# Mutating a nanobody against an HPt domain-containing protein

The starting design is a 119-residue nanobody set against the helical surface of an HPt domain-containing protein from Gammaproteobacteria. All structures and binding effects described here are computed, and none has been measured.

Target sequence: MKTQICDPTILNLQILADIYGDESSETIVAALSGFYQAAKPYITALQQSFLEQDLSALSTVAHSLNGICGLTGVIRLATLCRQLEQAAKAKQKSVVSNLMAELTVHWPVLEKQLNFVLKQYGGADAEGIIC

Starting nanobody: QVQLQESGGGLVQAGGSLRLSCAASGTKLGDEDMGWYRQAPGKQREWVAGILGTEIKFYADFVKGRFTISRDNAKNTVFLQMNSLKPEDTAVYYCNRLPFGFLPGGQPWGKGTQVTVSS

Computed backbone of the complex, before any changes:
């Protein structure tokens, strides 16, 4: 029986389970590790594009990262990516700056949640997460 | 069928340099986002460097400043220039497409190329 709670606006395991039709530990671990491996390079590219003030690159990277988010339950990161893509296309520098600040705070929190869930599913105490 | 072949590894002393190559067959790498990864014994494969189809280059924190990724579309090849090598850089190095909406089961991995840095 699953008893763990996580913030569903950060990582929603029920959405992930619904996408894959399966709440098994094996499916959760594969989906979350795959997401992390796919997303991490693009988080770096997004931050670099912002530091270089390359809004075209930033929009492209945000679009790609949003696509990666769509196969998991990372709702807030997905929302930030959509907003970043739109703001960058519109050349709204102050909006982009604010969204990047939010992403910089959010990404470590998401990493913690991912690691917590992966430890629970891959460790000796594989408990479910109730958000 | 897409095949990625890594080469250029070898045994080198600390402080030395190596240049890795990633040649593709069965597809053109031109607009692909490409990355280098490495796997040391007993560790998970980890991302090292990336180059987007738009030629934006970015690096993992641990290698920034020492490695340079580049692409030669005429040769259908991606390179990793590795300078100031350290013993902790010892690993099998792989290239692959950077995932775009991908999960496990994406582009198959090549055999990799061994880099061994002695102290």
């Amino acid at each position: 029986m699953k008893t763990q709670i996580c913030d569903p606006t950060i990582l929603n395991l029920q959405i992930l389970a619904d996408i894959y039709g399966d709440e098994s530990s094996e499916t959760i671990v594969a989906a979350l590790s795959g997401f992390y491996q796919a997303a991490k390079p693009y988080i770096t590219a997004l931050q670099q594009s912002f530091l270089e003030q390359d809004l075209s690159a930033l929009s492209t990277v945000a679009h790609s990262l949003n696509g990666i988010c769509g196969l998991t339950g990372v709702i807030r990161l997905a929302t930030l990516c959509r907003q970043l893509e739109q703001a960058a296309k519109a050349k709204q520098k102050s909006v982009v700056s604010n969204l990047m600040a939010e992403l910089t705070v959010h990404w470590p929190v998401l990493e913690k949640q991912l690691n917590f869930v992966l430890k629970q599913y891959g460790g000796a105490d594989a408990e479910g997460i109730i958000c | 069928q897409v095949q990625l072949q890594e080469s250029g590894g070898g045994l080198v002393q600390a402080g030395g340099s190596l240049r890795l190559s990633c040649a593709a067959s069965g597809t053109k790498l031109g607009d692909e986002d490409m990355g280098w990864y490495r796997q040391a014994p007993g560790k998970q494969r980890e991302w090292v460097a990336g180059i987007l189809g738009t030629e934006i280059k970015f690096y993992a924190d641990f290698v920034k400043g020492r490695f340079t990724i580049s692409r030669d579309n005429a040769k259908n090849t991606v390179f990793l220039q590795m300078n100031s090598l350290k013993p902790e850089d010892t690993a099998v190095y792989y290239c692959n497409r950077l995932p775009f909406g991908f999960l496990p089961g994406g582009q198959p991995w090549g055999k990799g190329t061994q880099v061994t840095v002695s102290s």

Numbering runs sequentially along each chain, without an antibody numbering scheme. In CDR1, the nanobody's D33 hydrogen-bonds to target Y42, while framework W47 rests against target P41 and T44. In CDR2, I56 meets target A57, and F58 covers target P41 and A45. In CDR3, L98 lies against target P41 and Y42, while P99, L103 and P104 reach target A38, L71 and A30, respectively.

Every mutation is in the nanobody, and each candidate is compared with the parent sequence, the best design up to that point.

## F58D

What happens when F58, which covers target P41 and A45, becomes aspartate?

Computed binding goes down sharply, and the candidate cannot be placed reliably on the target. Proline and alanine offer a nonpolar surface suited to an aromatic ring, so a short, charged side chain probably loses that fit and is costly to bury. F58 stays.

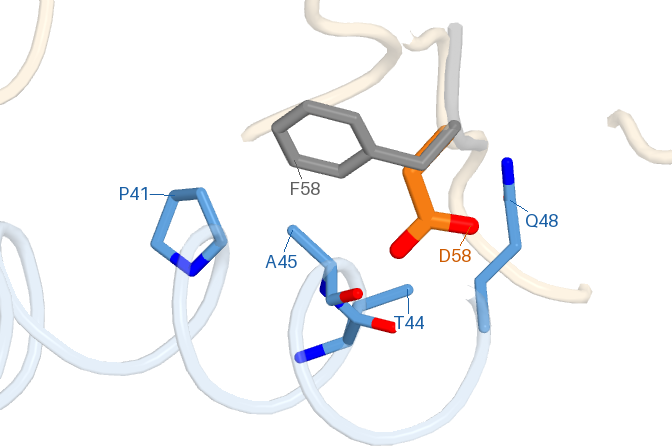
F58D is overlaid on the earlier pose near target P41, T44, A45 and Q48, with the old side chain gray, the new one orange and target residues blue. Each close-up shows one of several predicted models, with close polar atoms joined by dashes; the text follows the consensus of the predictions, so the two can differ.

## I56Y

I56 touches target A57. How does tyrosine fare in its place?

The modelled interaction gets stronger, and I56Y enters the parent sequence. Y56 keeps the A57 contact, lies against target Q48 and S49, and hydrogen-bonds to Q48, E52 and the S49 backbone. A ring tipped with a hydroxyl seems well matched to this partly polar patch. The pose also shifts, and nanobody F102 picks up target G34.

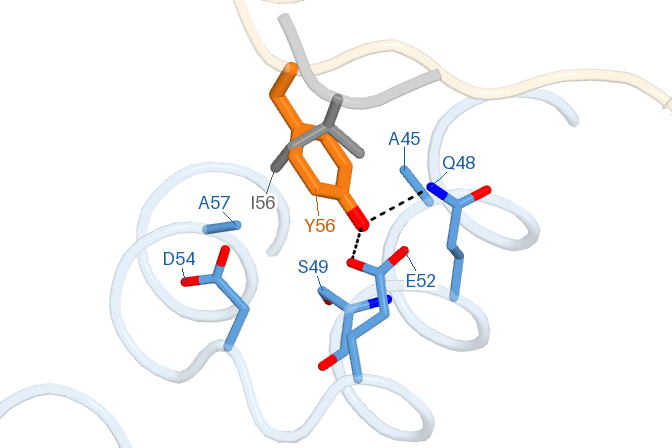
I56Y is shown with target A45, Q48, S49, E52, D54 and A57.

## L103A and P104R

In the current pose, L103 contacts target A38 and L71, and P104 contacts target Y20 and A31. What follows from changing them to alanine and arginine together?

Computed binding stays about level, and neither mutation is kept. Neither new residue holds a lasting contact with the target, which suggests that the original contacts contribute little.

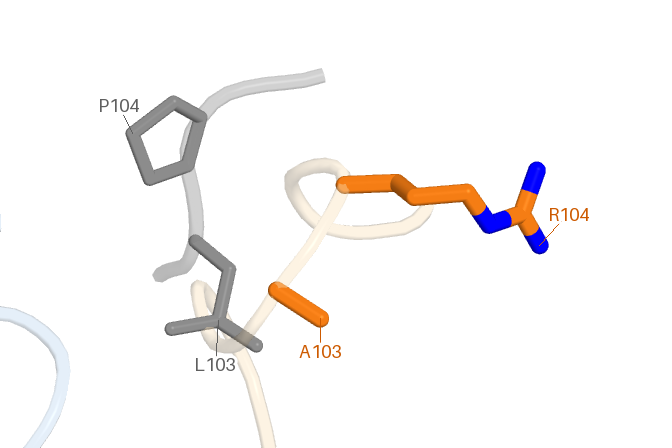
L103A and P104R are shown with the old nanobody overlaid on the new pose and no target residue near enough to draw.

## F102A

F102 sits against target G34, Q37 and A38. What does trimming it to alanine do?

The modelled interaction is essentially unchanged, so the parent sequence stands. A102 only grazes target Y20, G34, A38 and L71. The large ring appears dispensable despite its place at the interface.

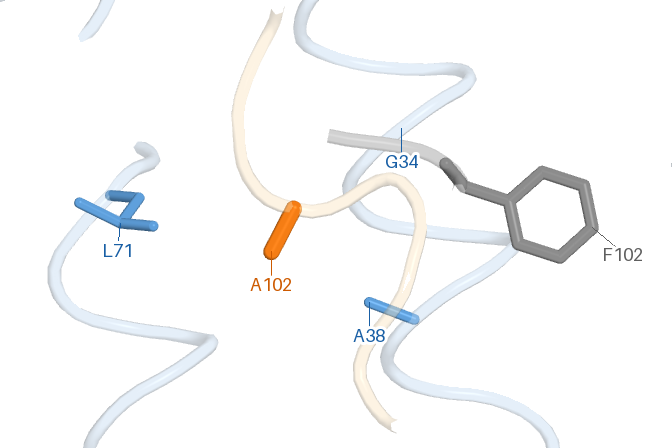
F102A is shown near target G34, A38 and L71, with the old nanobody overlaid on the new pose.

## P99G and F102A

P99 contacts target A38 and I68, and F102 contacts target G34, Q37 and A38. What if they become glycine and alanine at once?

Computed binding goes up, and both mutations are carried forward. G99 just brushes target A38, Y42 and I68, A102 settles against Q37 and A38, and nanobody L103 gains target G34. Exchanging rigid proline for flexible glycine may let CDR3 lie more comfortably. F102A alone makes no clear difference, but P99G is not tested alone, so the gain could depend on the pair.

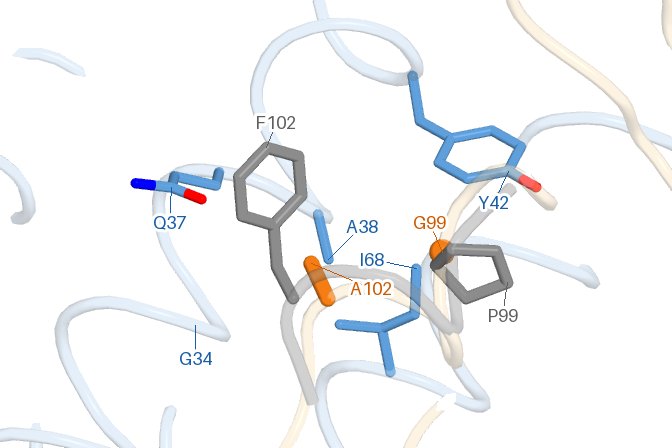
P99G and F102A are shown with target G34, Q37, A38, Y42 and I68.

## K57R

K57 hydrogen-bonds to target Q48 through its backbone. Does arginine change anything?

Computed binding holds roughly steady, and K57 remains. R57 makes the same bond, as expected when the backbone supplies it. Elsewhere, nanobody F100 gains target I68, while A102 loses target A38 and P104 loses target Y20 and A31, with no evident net effect.

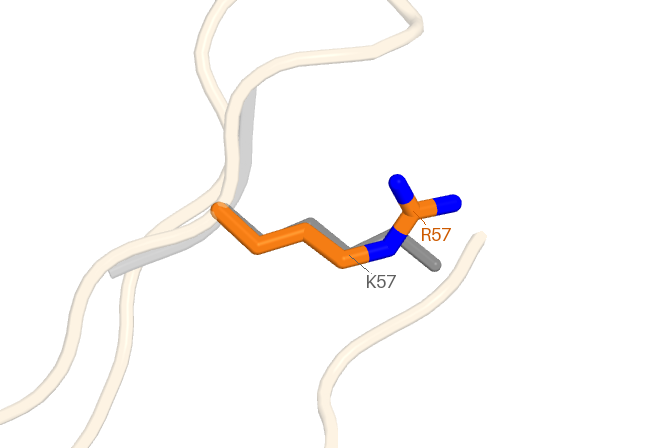
K57R is shown with no target residue close enough to draw.

## L98K

L98 rests against target Y42. How does lysine do there?

The modelled interaction gets much weaker, with no dependable pose, and the mutation is dropped. Lysine likely brings a charge into a sheltered spot that suits a nonpolar side chain.

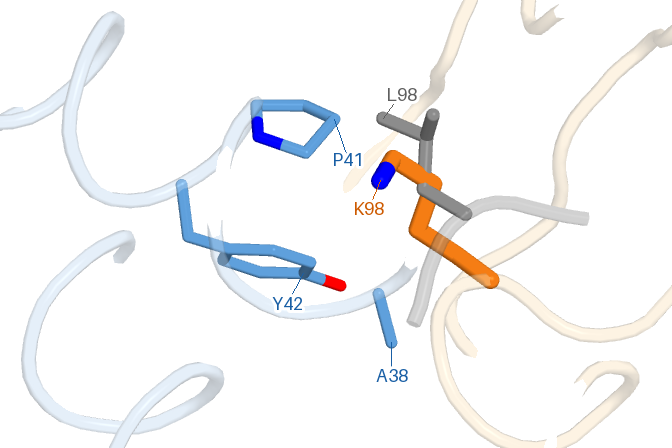
L98K is shown with target A38, P41 and Y42.

## L98P

What if the same leucine, beside target Y42, becomes proline?

Computed binding goes down steeply, so L98 stays. P98 still touches Y42, and nanobody L52, Y56 and L103 gain target T60, V61 and A31, respectively. However, W47 loses target T44, and Y56 loses its hydrogen bonds to target Q48 and the S49 backbone. Proline may distort the base of CDR3 and unsettle the wider interface.

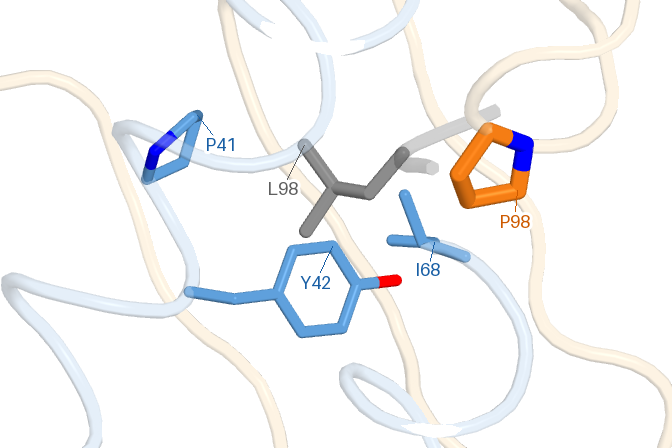
L98P is shown with target P41, Y42 and I68.

## T54S

T54, in CDR2, has no lasting contact with the target. What comes of replacing it with serine?

The modelled interaction gets stronger, and T54S joins the parent sequence. S54 also stays clear of the target. Nanobody Y56 now lies against target E52, while L52 loses target Y42 and P104 loses target Y20. Removing a methyl group might help CDR2 settle, but the contacts do not clearly explain the gain.

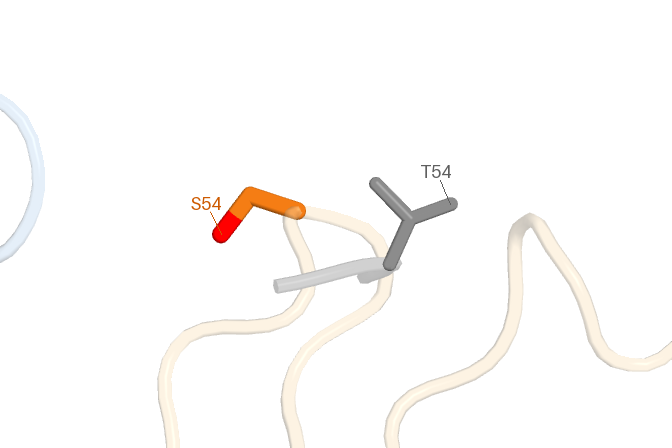
T54S is shown with no target residue within drawing range.

## Y56T

Y56 contacts target Q48, S49, E52 and A57, with hydrogen bonds to Q48, E52 and the S49 backbone. How does threonine compare?

Computed binding goes down by a large margin, and Y56 is retained. T56 merely skims Q48, and new contacts from nanobody Y37 and R45 to target Q37 do not compensate. Threonine has a hydroxyl but probably lacks the reach and broad face of tyrosine.

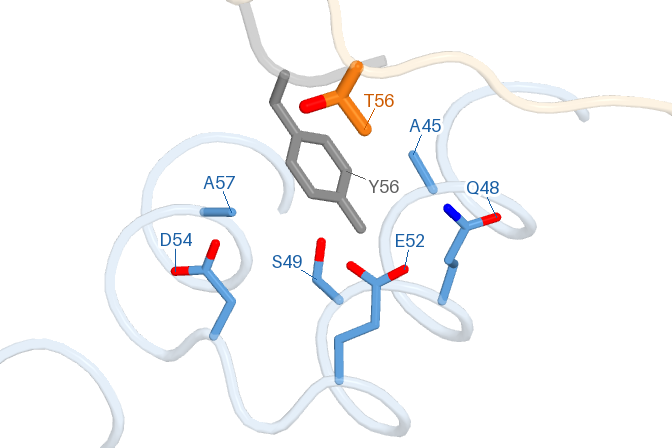
Y56T is shown with target A45, Q48, S49, E52, D54 and A57.

## L98Y

What does tyrosine do in place of L98, next to target Y42?

The modelled interaction gets far weaker, and the parent sequence keeps leucine. Y98 touches target P41 as well as Y42. Nanobody D33 gains a hydrogen bond to target S64, and L52 and P104 gain target V61 and Y20, while Y56 no longer lies against target E52. The contacts alone do not explain so large a loss, though the ring may be too bulky here.

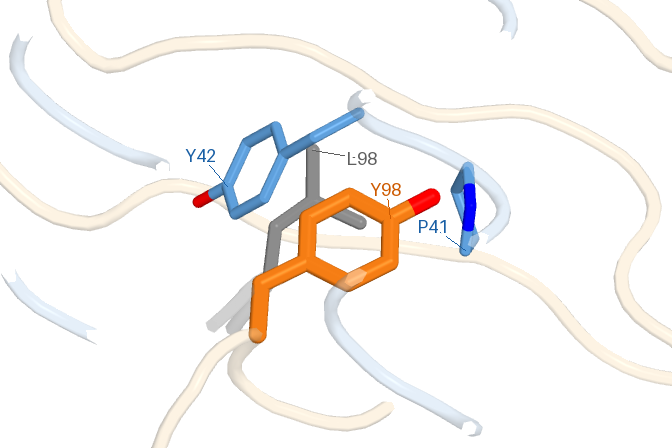
L98Y is shown with target P41 and Y42.

## K57R

K57 still bonds to target Q48 through its backbone. What does arginine do now that S54 is present?

Computed binding again hardly moves, and K57 stays. The backbone bond persists, although nanobody Y56 rests less against target E52. These two basic side chains appear interchangeable here.

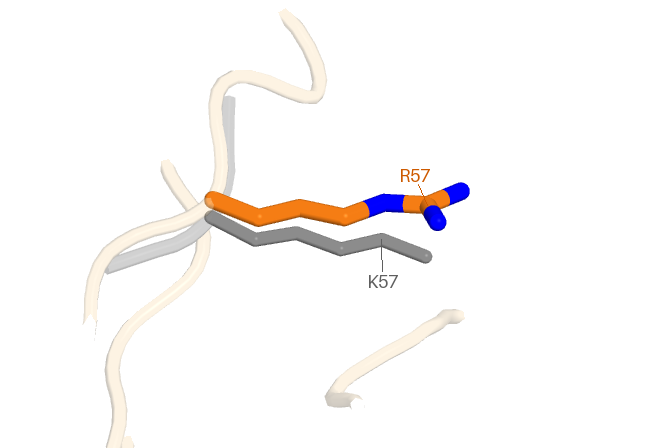
K57R is shown without target residues, as none lies close enough.

## G101E

G101, in CDR3, makes no regular contact with the target. What is the effect of glutamate?

The modelled interaction is much the same, and G101 remains. E101 finds no steady partner on the target either, so its charge probably stays in solvent.

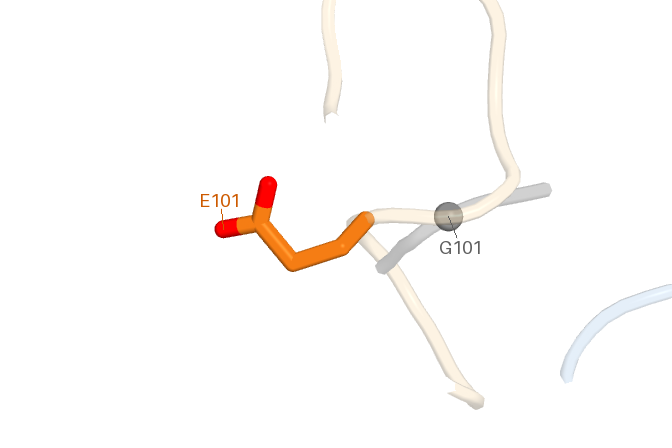
G101E is shown with no target residue near enough to include.

## G53P

G53, in CDR2, also stays off the target. What happens with proline there?

Computed binding shows no clear change, and the mutation is not kept. P53 makes no lasting contact, although nanobody D33 gains a hydrogen bond to target S64. The loop seems to tolerate the stiffer residue without profiting from it.

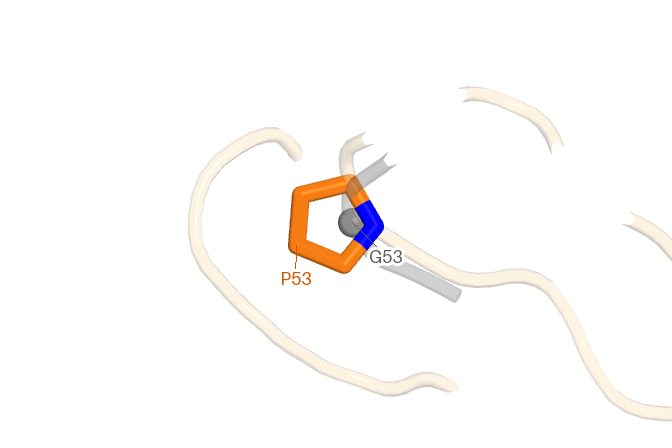
G53P is shown with no target residue in close range.

## L98Y and P104V

L98 contacts target Y42, while P104 now has no steady partner. How do tyrosine and valine fare together?

The modelled interaction gets weaker, and neither mutation is adopted. Y98 touches target P41 and Y42, and V104 stays off the target. Nanobody F58 gains target T44, and L103 gains target I68 and L71. The loss is smaller than with L98Y alone, hinting that V104 helps the loop partly accommodate the ring.

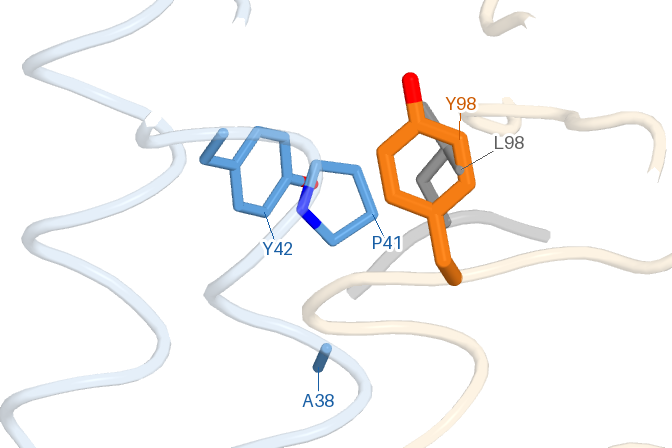
L98Y is shown with target A38, P41 and Y42.

## The resulting design

The best design carries T54S, I56Y, P99G and F102A. Its computed binding is far stronger than that of the starting design, and its interface is predicted with confidence.

Final nanobody: QVQLQESGGGLVQAGGSLRLSCAASGTKLGDEDMGWYRQAPGKQREWVAGILGSEYKFYADFVKGRFTISRDNAKNTVFLQMNSLKPEDTAVYYCNRLGFGALPGGQPWGKGTQVTVSS

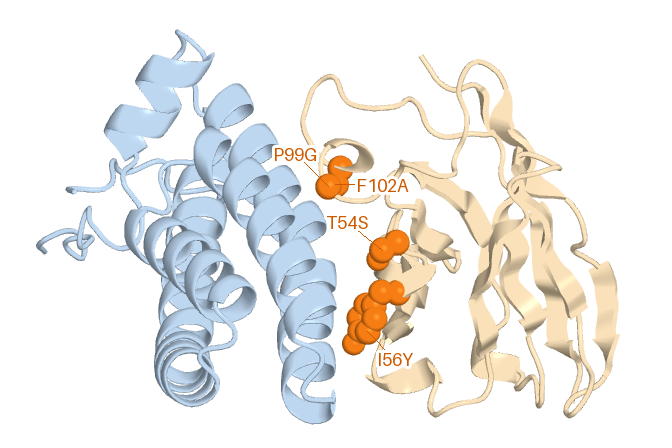
The whole final complex is shown with the target pale blue, the nanobody pale orange and the side chains that differ from the start as orange spheres.

## What this target wants from a binder

The predictions favor tyrosine at nanobody position 56, reaching target Q48, S49, E52 and A57. They favor a nonpolar ring at 58 over target P41 and A45, and a medium-sized aliphatic side chain, leucine, at 98 against target Y42. Nanobody D33, W47 and F100 also meet target Y42, P41 with T44, and L71, respectively, but no mutation tests them.

Around that core, the models prefer serine at 54 and the pairing of G99 with A102. The substitutions tried at 53, 57, 101 and 103 with 104 make little predicted difference. The changes to avoid are aspartate at 58, threonine at 56, and lysine, proline or tyrosine at 98, even when they bring new contacts elsewhere.